The target is a CENP-V/GFA domain-containing protein from Rhodobacterales.

Its sequence is: MSHTGHCLCGAIGFAFDGPVTWVLHCHCESCRRATASPMTTFVSVPDAQLAWSGATPAAFASSPGVTRGFCPTCGSPLFYRNDSLPGETHLYVALLDDPGAFTPEGHDFLEERIVWMQPLPDTRTPHA

The binder is a nanobody that starts as: QVQLQESGGGLEQPGGSLRLSCATSGVTSSIYRIGWYRQAPGKQRELVATFSSQVGIKYADFVEGRFTISRDNAKNTVYLQMNGLRPEDTAVYYCHATLKGPEPEGFDAYWGQGTQVTVSS

Co-folded model of the target and the binder:
């Protein structure tokens, strides 16, 4: 296992080996509300690699086909899943034990960013 | 009215090649992701290759450089060139597209009907 993380209180952990599908900053209003933050950063992990440990995340169906998981003890947001993007789970990079292991490749929903928020540098591959 | 139509599947020998095509129609907004998934009998659908407007081209790890995704925007067609085929590549291959929907955190997903690829053992 190459990568691990946990919620604030440690009751819920996760692990995956990689390779990951995407690492993106997200500016959408729903992600801002789910995290109480001006943006968040996801790593997209194929479901087959992802292992949970400890307590079971609680789940909130935030929109049709969208599930957001969180720790019911400490409230930490843990994941986002969308049925329209099957087979992957989006984990918050900030929860990783080594969040520096992943370099974000770009920005999602940049048009929804808060007006005073300047985007971080774009690291997308040239094919985008 | 978005429609995706796959073609190009068939029976091949190990090491052989196939080229899959996905013709798209009815798209009136920007595509967020478009590409290919596959599903073998008794298995979950899994991503094979995709164009993403945010990150460019991505391939699943199992592709190992054997497949190439490309597109011809004049023909509204996305291709998957499959070389070095193996028996474990046997699956129904689906074209998949998502568009950003008007819903706050949603995507509108569209699937083709699938095209069978069979690689003999």
């Amino acid at each position: 296992m190459s990568h691990t993380g946990h919620c604030l209180c440690g009751a819920i952990g996760f692990a995956f080996d990689g390779p990951v599908t995407w690492v993106l900053h997200c500016h959408c209003e729903s992600c801002r509300r789910a995290t109480a933050s001006p943006m968040t950063t996801f790593v997209s992990v194929p479901d087959a690699q992802l292992a949970w440990s400890g307590a079971t995340p609680a789940a909130f169906a935030s929109s049709p086909g969208v599930t957001r998981g969180f720790c019911p003890t400490c409230g930490s947001p843990l994941f986002y899943r969308n049925d329209s993007l099957p087979g992957e789970t989006h984990l918050y990079v900030a929860l990783l034990d080594d969040p520096g292991a992943f370099t974000p490749e770009g920005h999602d929903f940049l048009e929804e960013r808060i007006v005073w928020m300047q985007p971080l540098p774009d690291t997308r591959t040239p094919h985008a | 009215q978005v429609q995706l139509q796959e073609s190009g599947g068939g029976l091949e020998q190990p090491g052989g090649s196939l080229r899959l095509s996905c013709a798209t129609s009815g798209v009136t907004s920007s595509i967020y992701r478009i590409g290919w998934y596959r599903q073998a009998p008794g298995k979950q659908r899994e991503l094979v290759a995709t164009f993403s407007s945010q990150v460019g081209i991505k391939y699943a790890d199992f592709v190992e450089g054997r497949f190439t995704i490309s597109r011809d925007n004049a023909k509204n067609t996305v291709y998957l060139q499959m070389n070095g085929l193996r028996p474990e590549d046997t699956a129904v291959y689906y074209c998949h597209a998502t568009l950003k929907g008007p819903e706050p955190e949603g995507f509108d997903a569209y699937w083709g009907q699938g095209t069978q690829v069979t690689v003999s053992s």

The site spans target strands carrying W22, L24, F42, R68, Y80 and E88, helical segments at E29–C31 and E111–E112, and loops including S84–P86 and D108–F109. Numbering is sequential along each chain rather than by an antibody scheme. All structures and binding outcomes here are computed, and none comes from an experiment.

Round 1 makes S53D in CDR2 and P104Y in CDR3, and predicted binding is stronger. The proline only grazed target S30, whereas the tyrosine settles among target C26, C28, C31, F42, Y80 and F109 and hydrogen-bonds to target D108. Its backbone bonds to target Y80 and N82. D53 loses a backbone bond to target R124, so filling this largely nonpolar pocket is the likelier benefit, though neither mutation is isolated. Both enter the working design.

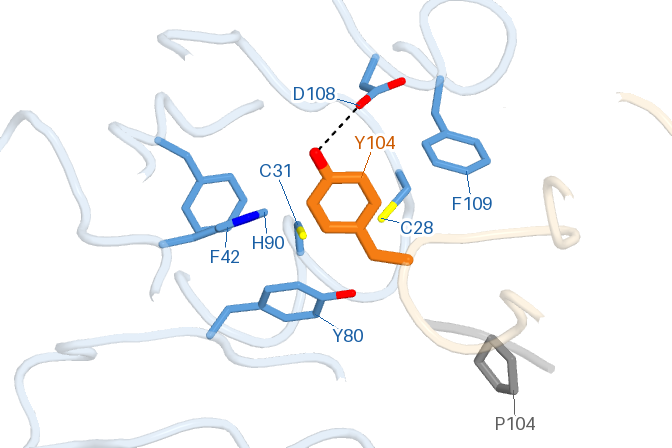
P104Y near target F42, Y80 and F109, with the old binder laid onto the new pose, the old side chain gray, the new orange and target residues blue. Only one of the repeated predictions is pictured each time, with dashes for its possible hydrogen bonds; the text goes by what most predictions agree on, which may be fewer bonds.

Round 2 tries R33Y and E105N, and the design ranks far lower. Binder R33, in CDR1, formed a salt bridge with target E88, and binder E105 formed one with target R68 while hydrogen-bonding to target S62 and S63. The variant cannot be placed reliably, but neutral replacements could keep neither charge pair.

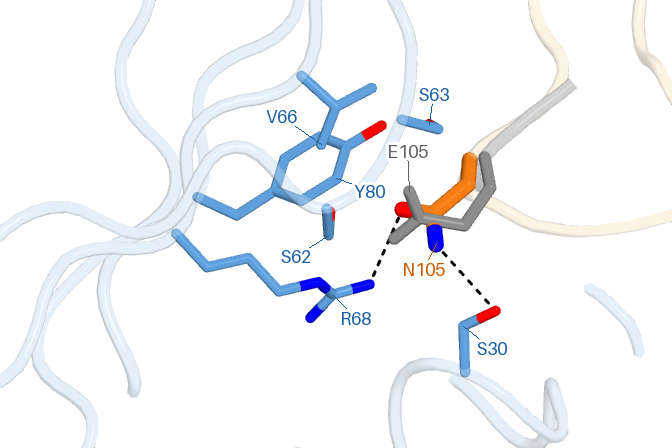
E105N beside target S62, S63 and R68.

Round 3 combines Q54R with Y104P, leaving predicted affinity about the same. Restoring proline empties the pocket, while R54 keeps the glutamine's contact with target L24 and adds a salt bridge to target D108. That gain may offset the missing ring. The working design keeps Q54 and Y104.

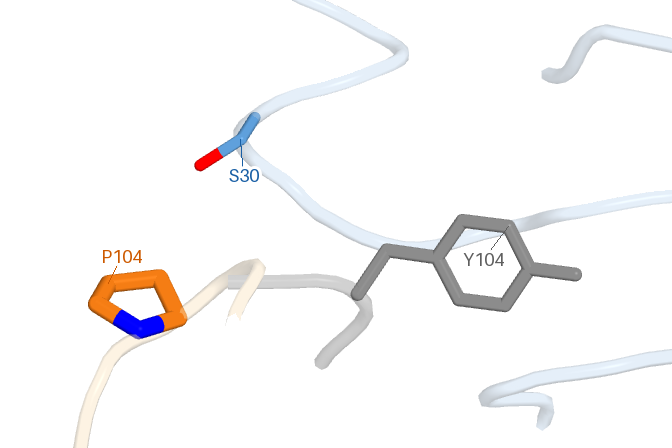
Y104P near target S30, with the old binder laid onto the new pose.

In round 4, K100N and G101D are predicted to weaken binding. In CDR3, K100 lay against target F109 and paired with target E111; the shorter asparagine hardly reaches the ring and loses the bridge. D101 finds no steady partner, and extra negative charge probably suits this acidic patch poorly.

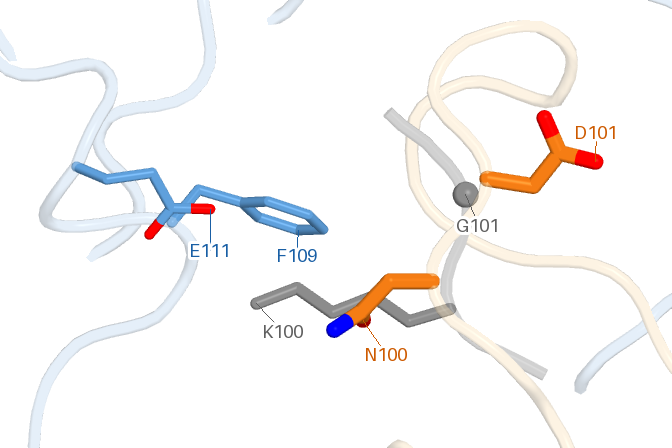
K100N and G101D with target F109 and E111.

Round 5 brings Y32G and T98R, which rank far worse. Binder Y32 hydrogen-bonded to target D108, binder T98 to the backbone of target S84, and both rested on target L85. No trustworthy pose emerges, but glycine removes a ring and arginine may be too long for the threonine's place.

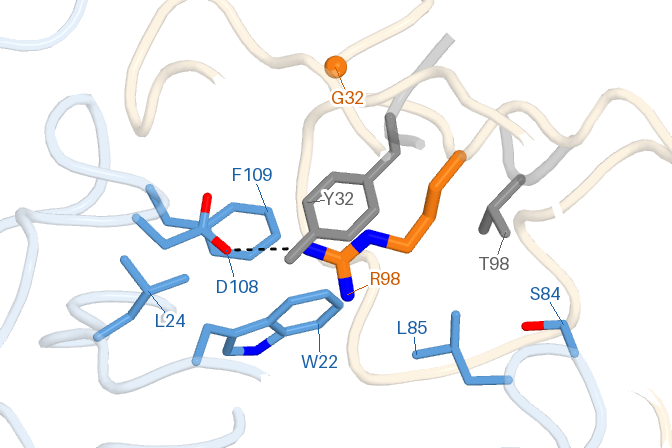
T98R and Y32G near target S84, L85 and D108.

With S52V and D108G in round 6, predicted affinity is lower. Neither position makes much contact: V52 just brushes target W22, and binder 108 skims target S84 before and after. Elsewhere, losses include binder K100's bridge to target E111, suggesting an indirect effect, perhaps glycine loosening CDR3.

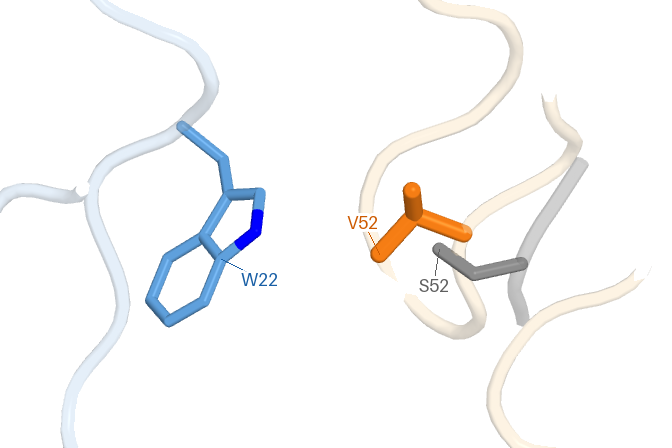
S52V next to target W22.

Round 7 pairs R33Y with Y104F, and predicted binding is much weaker. The mutations remove the charge that met target E88 and the hydroxyl available to target D108. The modelled complex is too uncertain to show what replaces those contacts.

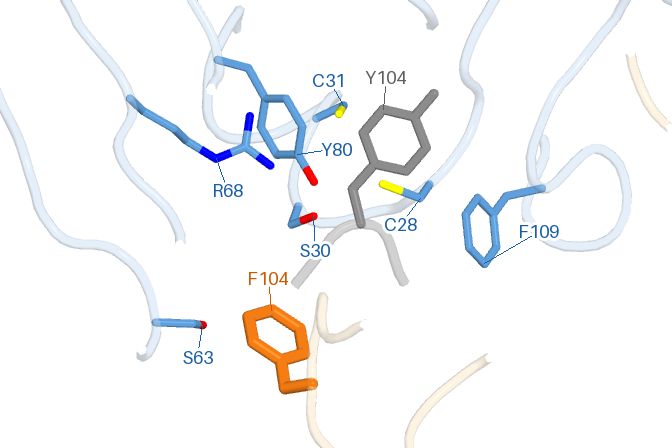
Y104F near target C28, Y80 and F109, with the variant laid onto the earlier design's pose.

Round 8 tests Y104F with E105S, and the pair ranks worse. The phenylalanine lies against target S30, outside the pocket, and the serine keeps none of the glutamate's bonds to target S62, S63 and R68. The tyrosine hydroxyl may help seat the ring, although losing the neighbouring anchor could also displace it.

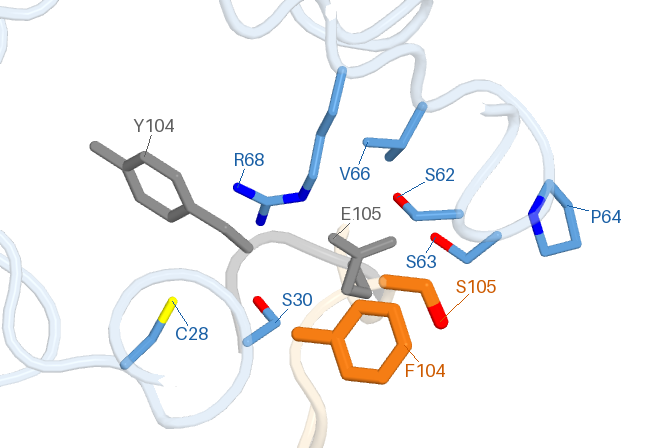
Y104F and E105S with target S30, S62, S63 and R68.

Round 9 makes S52W and K58M in CDR2, giving much lower predicted affinity. Tryptophan gains packing against target W22, where serine had no steady contact. Methionine touches target T21 but gives up the lysine's salt bridge to target E105. The added nonpolar contact may not repay that loss, or the bulky ring may carry its own cost.

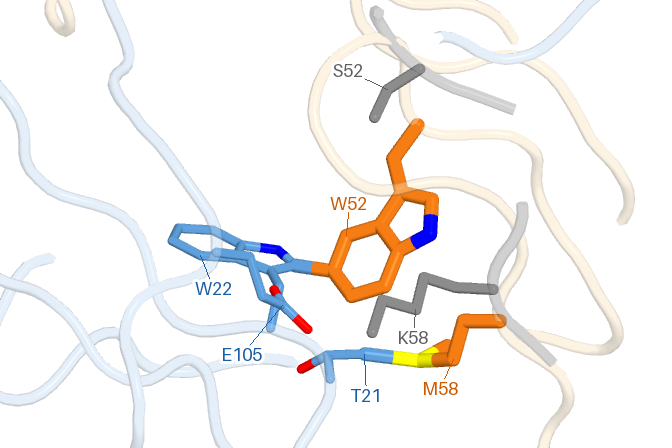
K58M and S52W beside target T21, W22 and E105.

In round 10, R33I with A109Q ranks far lower. Isoleucine cannot pair with target E88, and glutamine adds bulk where binder A109 sat against target S84. Either could matter, and there is no dependable structure to distinguish them.

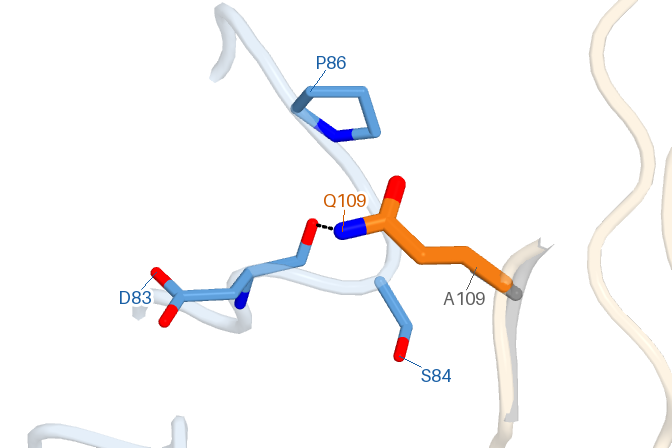
A109Q by target D83, S84 and P86.

Round 11 introduces P102Y and D108S, and the design ranks higher. The contacts do not explain why. The proline lightly touched target F109 and E112, the tyrosine has no settled partner, and binder 108 still only skims target S84. Both mutations join the working design.

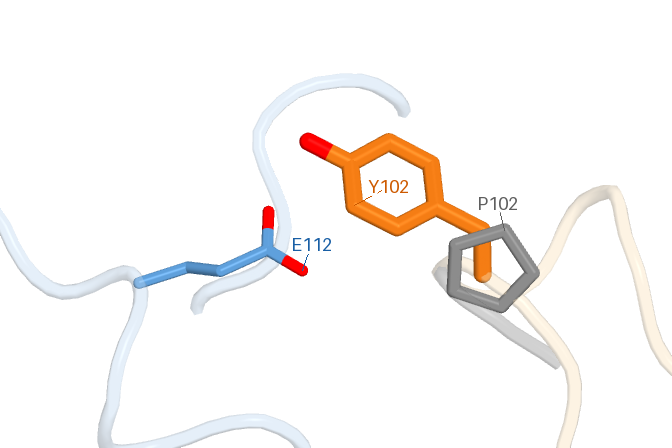
P102Y near target E112.

Round 12 makes E103S and the reversion S108D, which together are predicted to strengthen binding. Binder E103 held its negative charge close to target E29 and E112. Serine removes that repulsion and hydrogen-bonds to target E112 and the backbone of target E29 and S30, while binder Y102 now packs against and bonds to target E29. Binder 108 remains peripheral, so the serine is the more plausible cause. Both are carried forward.

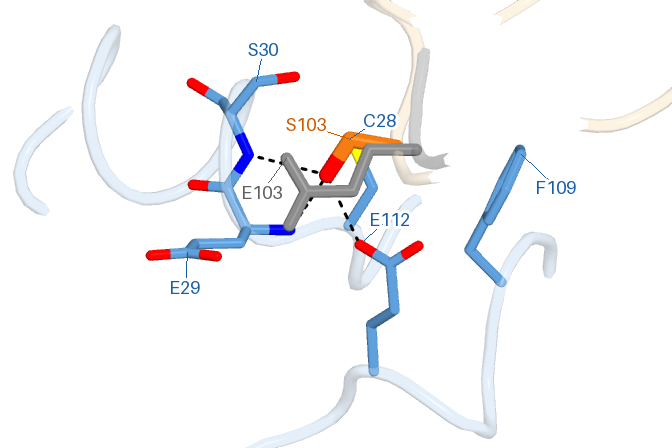
E103S among target C28, E29, S30 and E112.

Round 13, H96M with G101M, ranks far worse. Binder H96 packed against target P86, which methionine only grazes, and M101 finds nothing to hold. Framework Y37 also loses its bond to the backbone of target P86, and binder Y102 its packing on target E29 and E112, so the disturbance seems to spread.

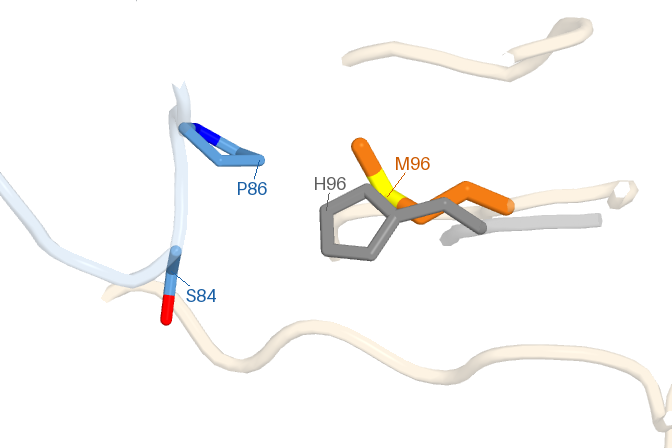
H96M beside target S84 and P86.

With S103F and Y104F in round 14, predicted binding is far weaker. F103 trades the serine's hydrogen bonds for contact with target P64, and F104 leaves the pocket for target E29 and S30. The loop tip apparently rearranges without its two hydroxyls, or to accommodate the extra ring.

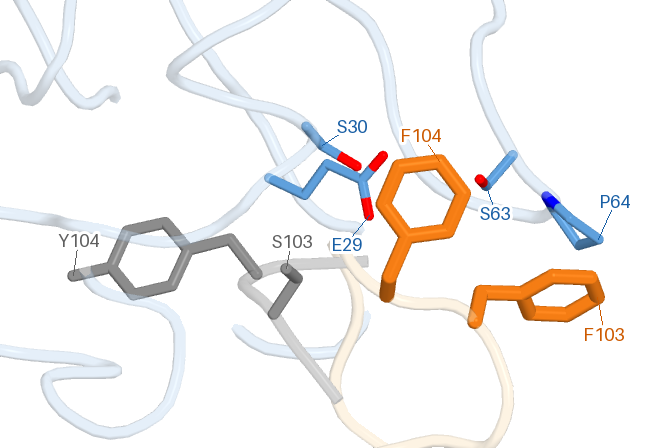
Y104F and S103F near target E29, S30 and P64, with the old binder laid onto the new pose.

Round 15 tries K58S and Y102I, and predicted affinity is much lower. S58 bonds to the backbone of target T21 but cannot bridge to target E105, while I102 loses the tyrosine's hold on target E29. As in round 9, a large drop accompanies removal of the lysine, again alongside another change.

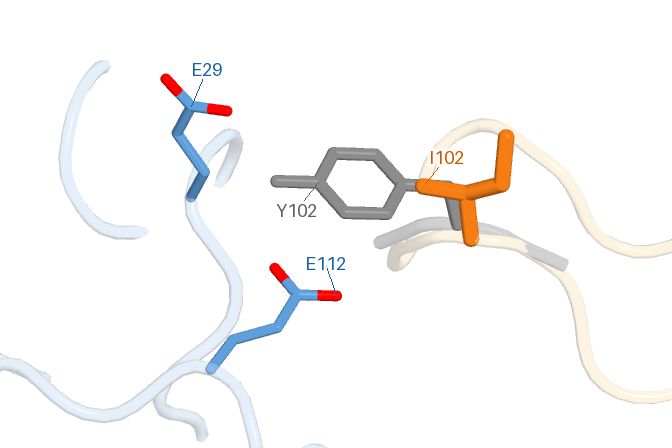
Y102I with target E29 and E112.

Round 16 combines F107N and D108T, and the variant ranks much lower. Binder F107 packed against target L85 and F109, a nonpolar surface that asparagine abandons. Binder Y32 and H96 lose packing on target L85 and P86 too. Since binder 108 had little contact to lose, the missing ring is the likelier explanation.

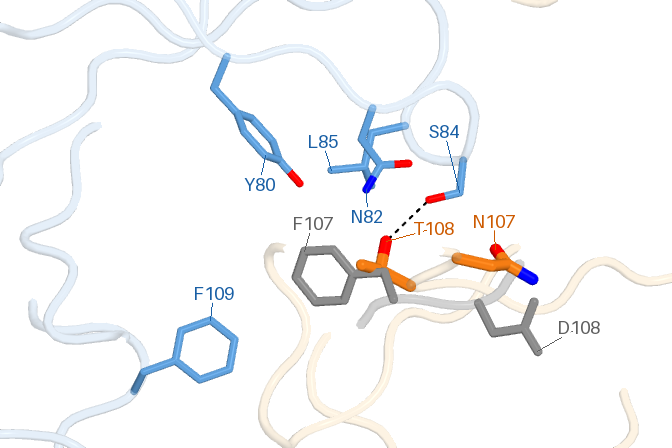
F107N and D108T near target S84, L85 and F109.

In round 17, V55Y and E105T are predicted to weaken binding greatly. Binder V55 fitted against target W22, L24 and E105, where tyrosine may be too large, and threonine cannot reproduce the glutamate's bridge to target R68. This remains inference, as the variant's placement is uncertain.

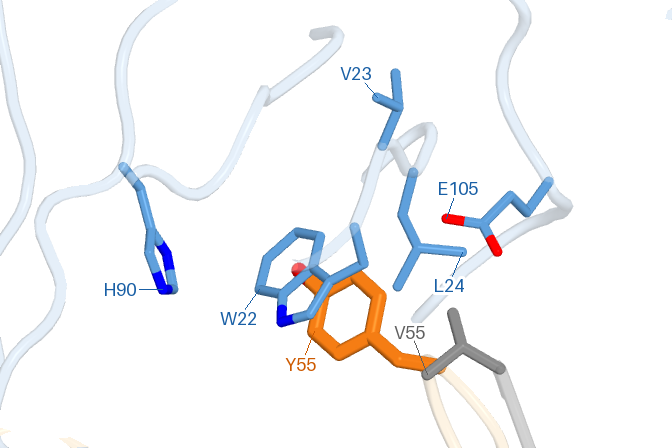
V55Y by target W22, L24 and E105, with the variant laid onto the earlier design's pose.

Round 18 makes S103D and F107S, which rank far worse. Aspartate keeps contact with target C28 and S30 but returns a negative charge beside target E112. S107 exchanges packing on target L85 and F109 for hydrogen bonds to target N82 and S84, which apparently do not compensate.

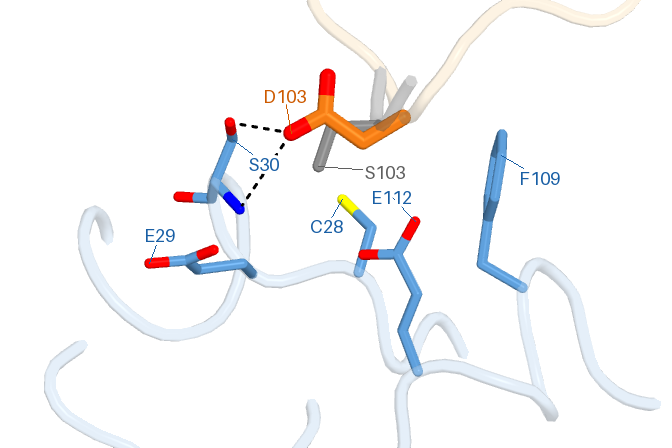
S103D among target C28, S30 and E112.

The best design is the working design from round 12, carrying S53D, P102Y, E103S and P104Y. It ranks far better than the start, and its interface is predicted with confidence.

Its sequence is: QVQLQESGGGLEQPGGSLRLSCATSGVTSSIYRIGWYRQAPGKQRELVATFSDQVGIKYADFVEGRFTISRDNAKNTVYLQMNGLRPEDTAVYYCHATLKGYSYEGFDAYWGQGTQVTVSS

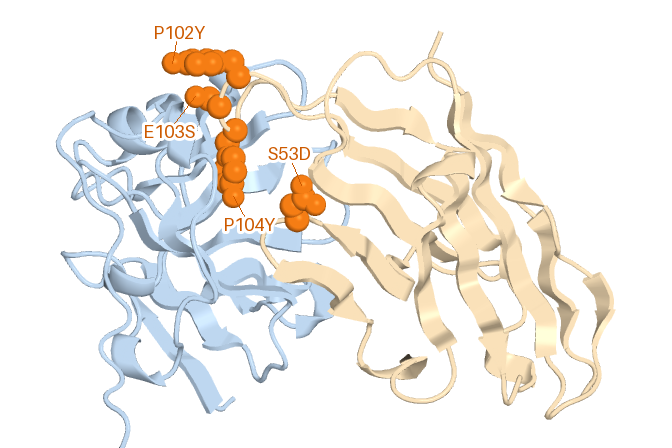
The final complex, with the target pale blue, the binder pale orange and side chains that differ from the start as orange spheres.

Against this target, the predictions favor an interface centred on CDR3. They prefer tyrosine at binder 104, filling the pocket by target F42 and Y80 and bonding to target D108. Beside it they favor a small, neutral hydrogen-bonding residue at 103, tyrosine at 102 against target E29, glutamate at 105 facing target R68, and a nonpolar ring at 107 over target L85 and F109.

Around that core, they favor keeping positive charges at binder 33, 58 and 100, opposite target E88, E105 and E111. The same goes for a compact V55 against target W22, and for binder Y32, Y37, H96, T98 and A109 along the target's S84–P86 loop. Because mutations came in pairs, each preference is inferred. The changes to avoid appear to be acids near target E29, E111 and E112, neutralized salt bridges, extra bulk at snug positions, and swapping packed rings for small polar side chains.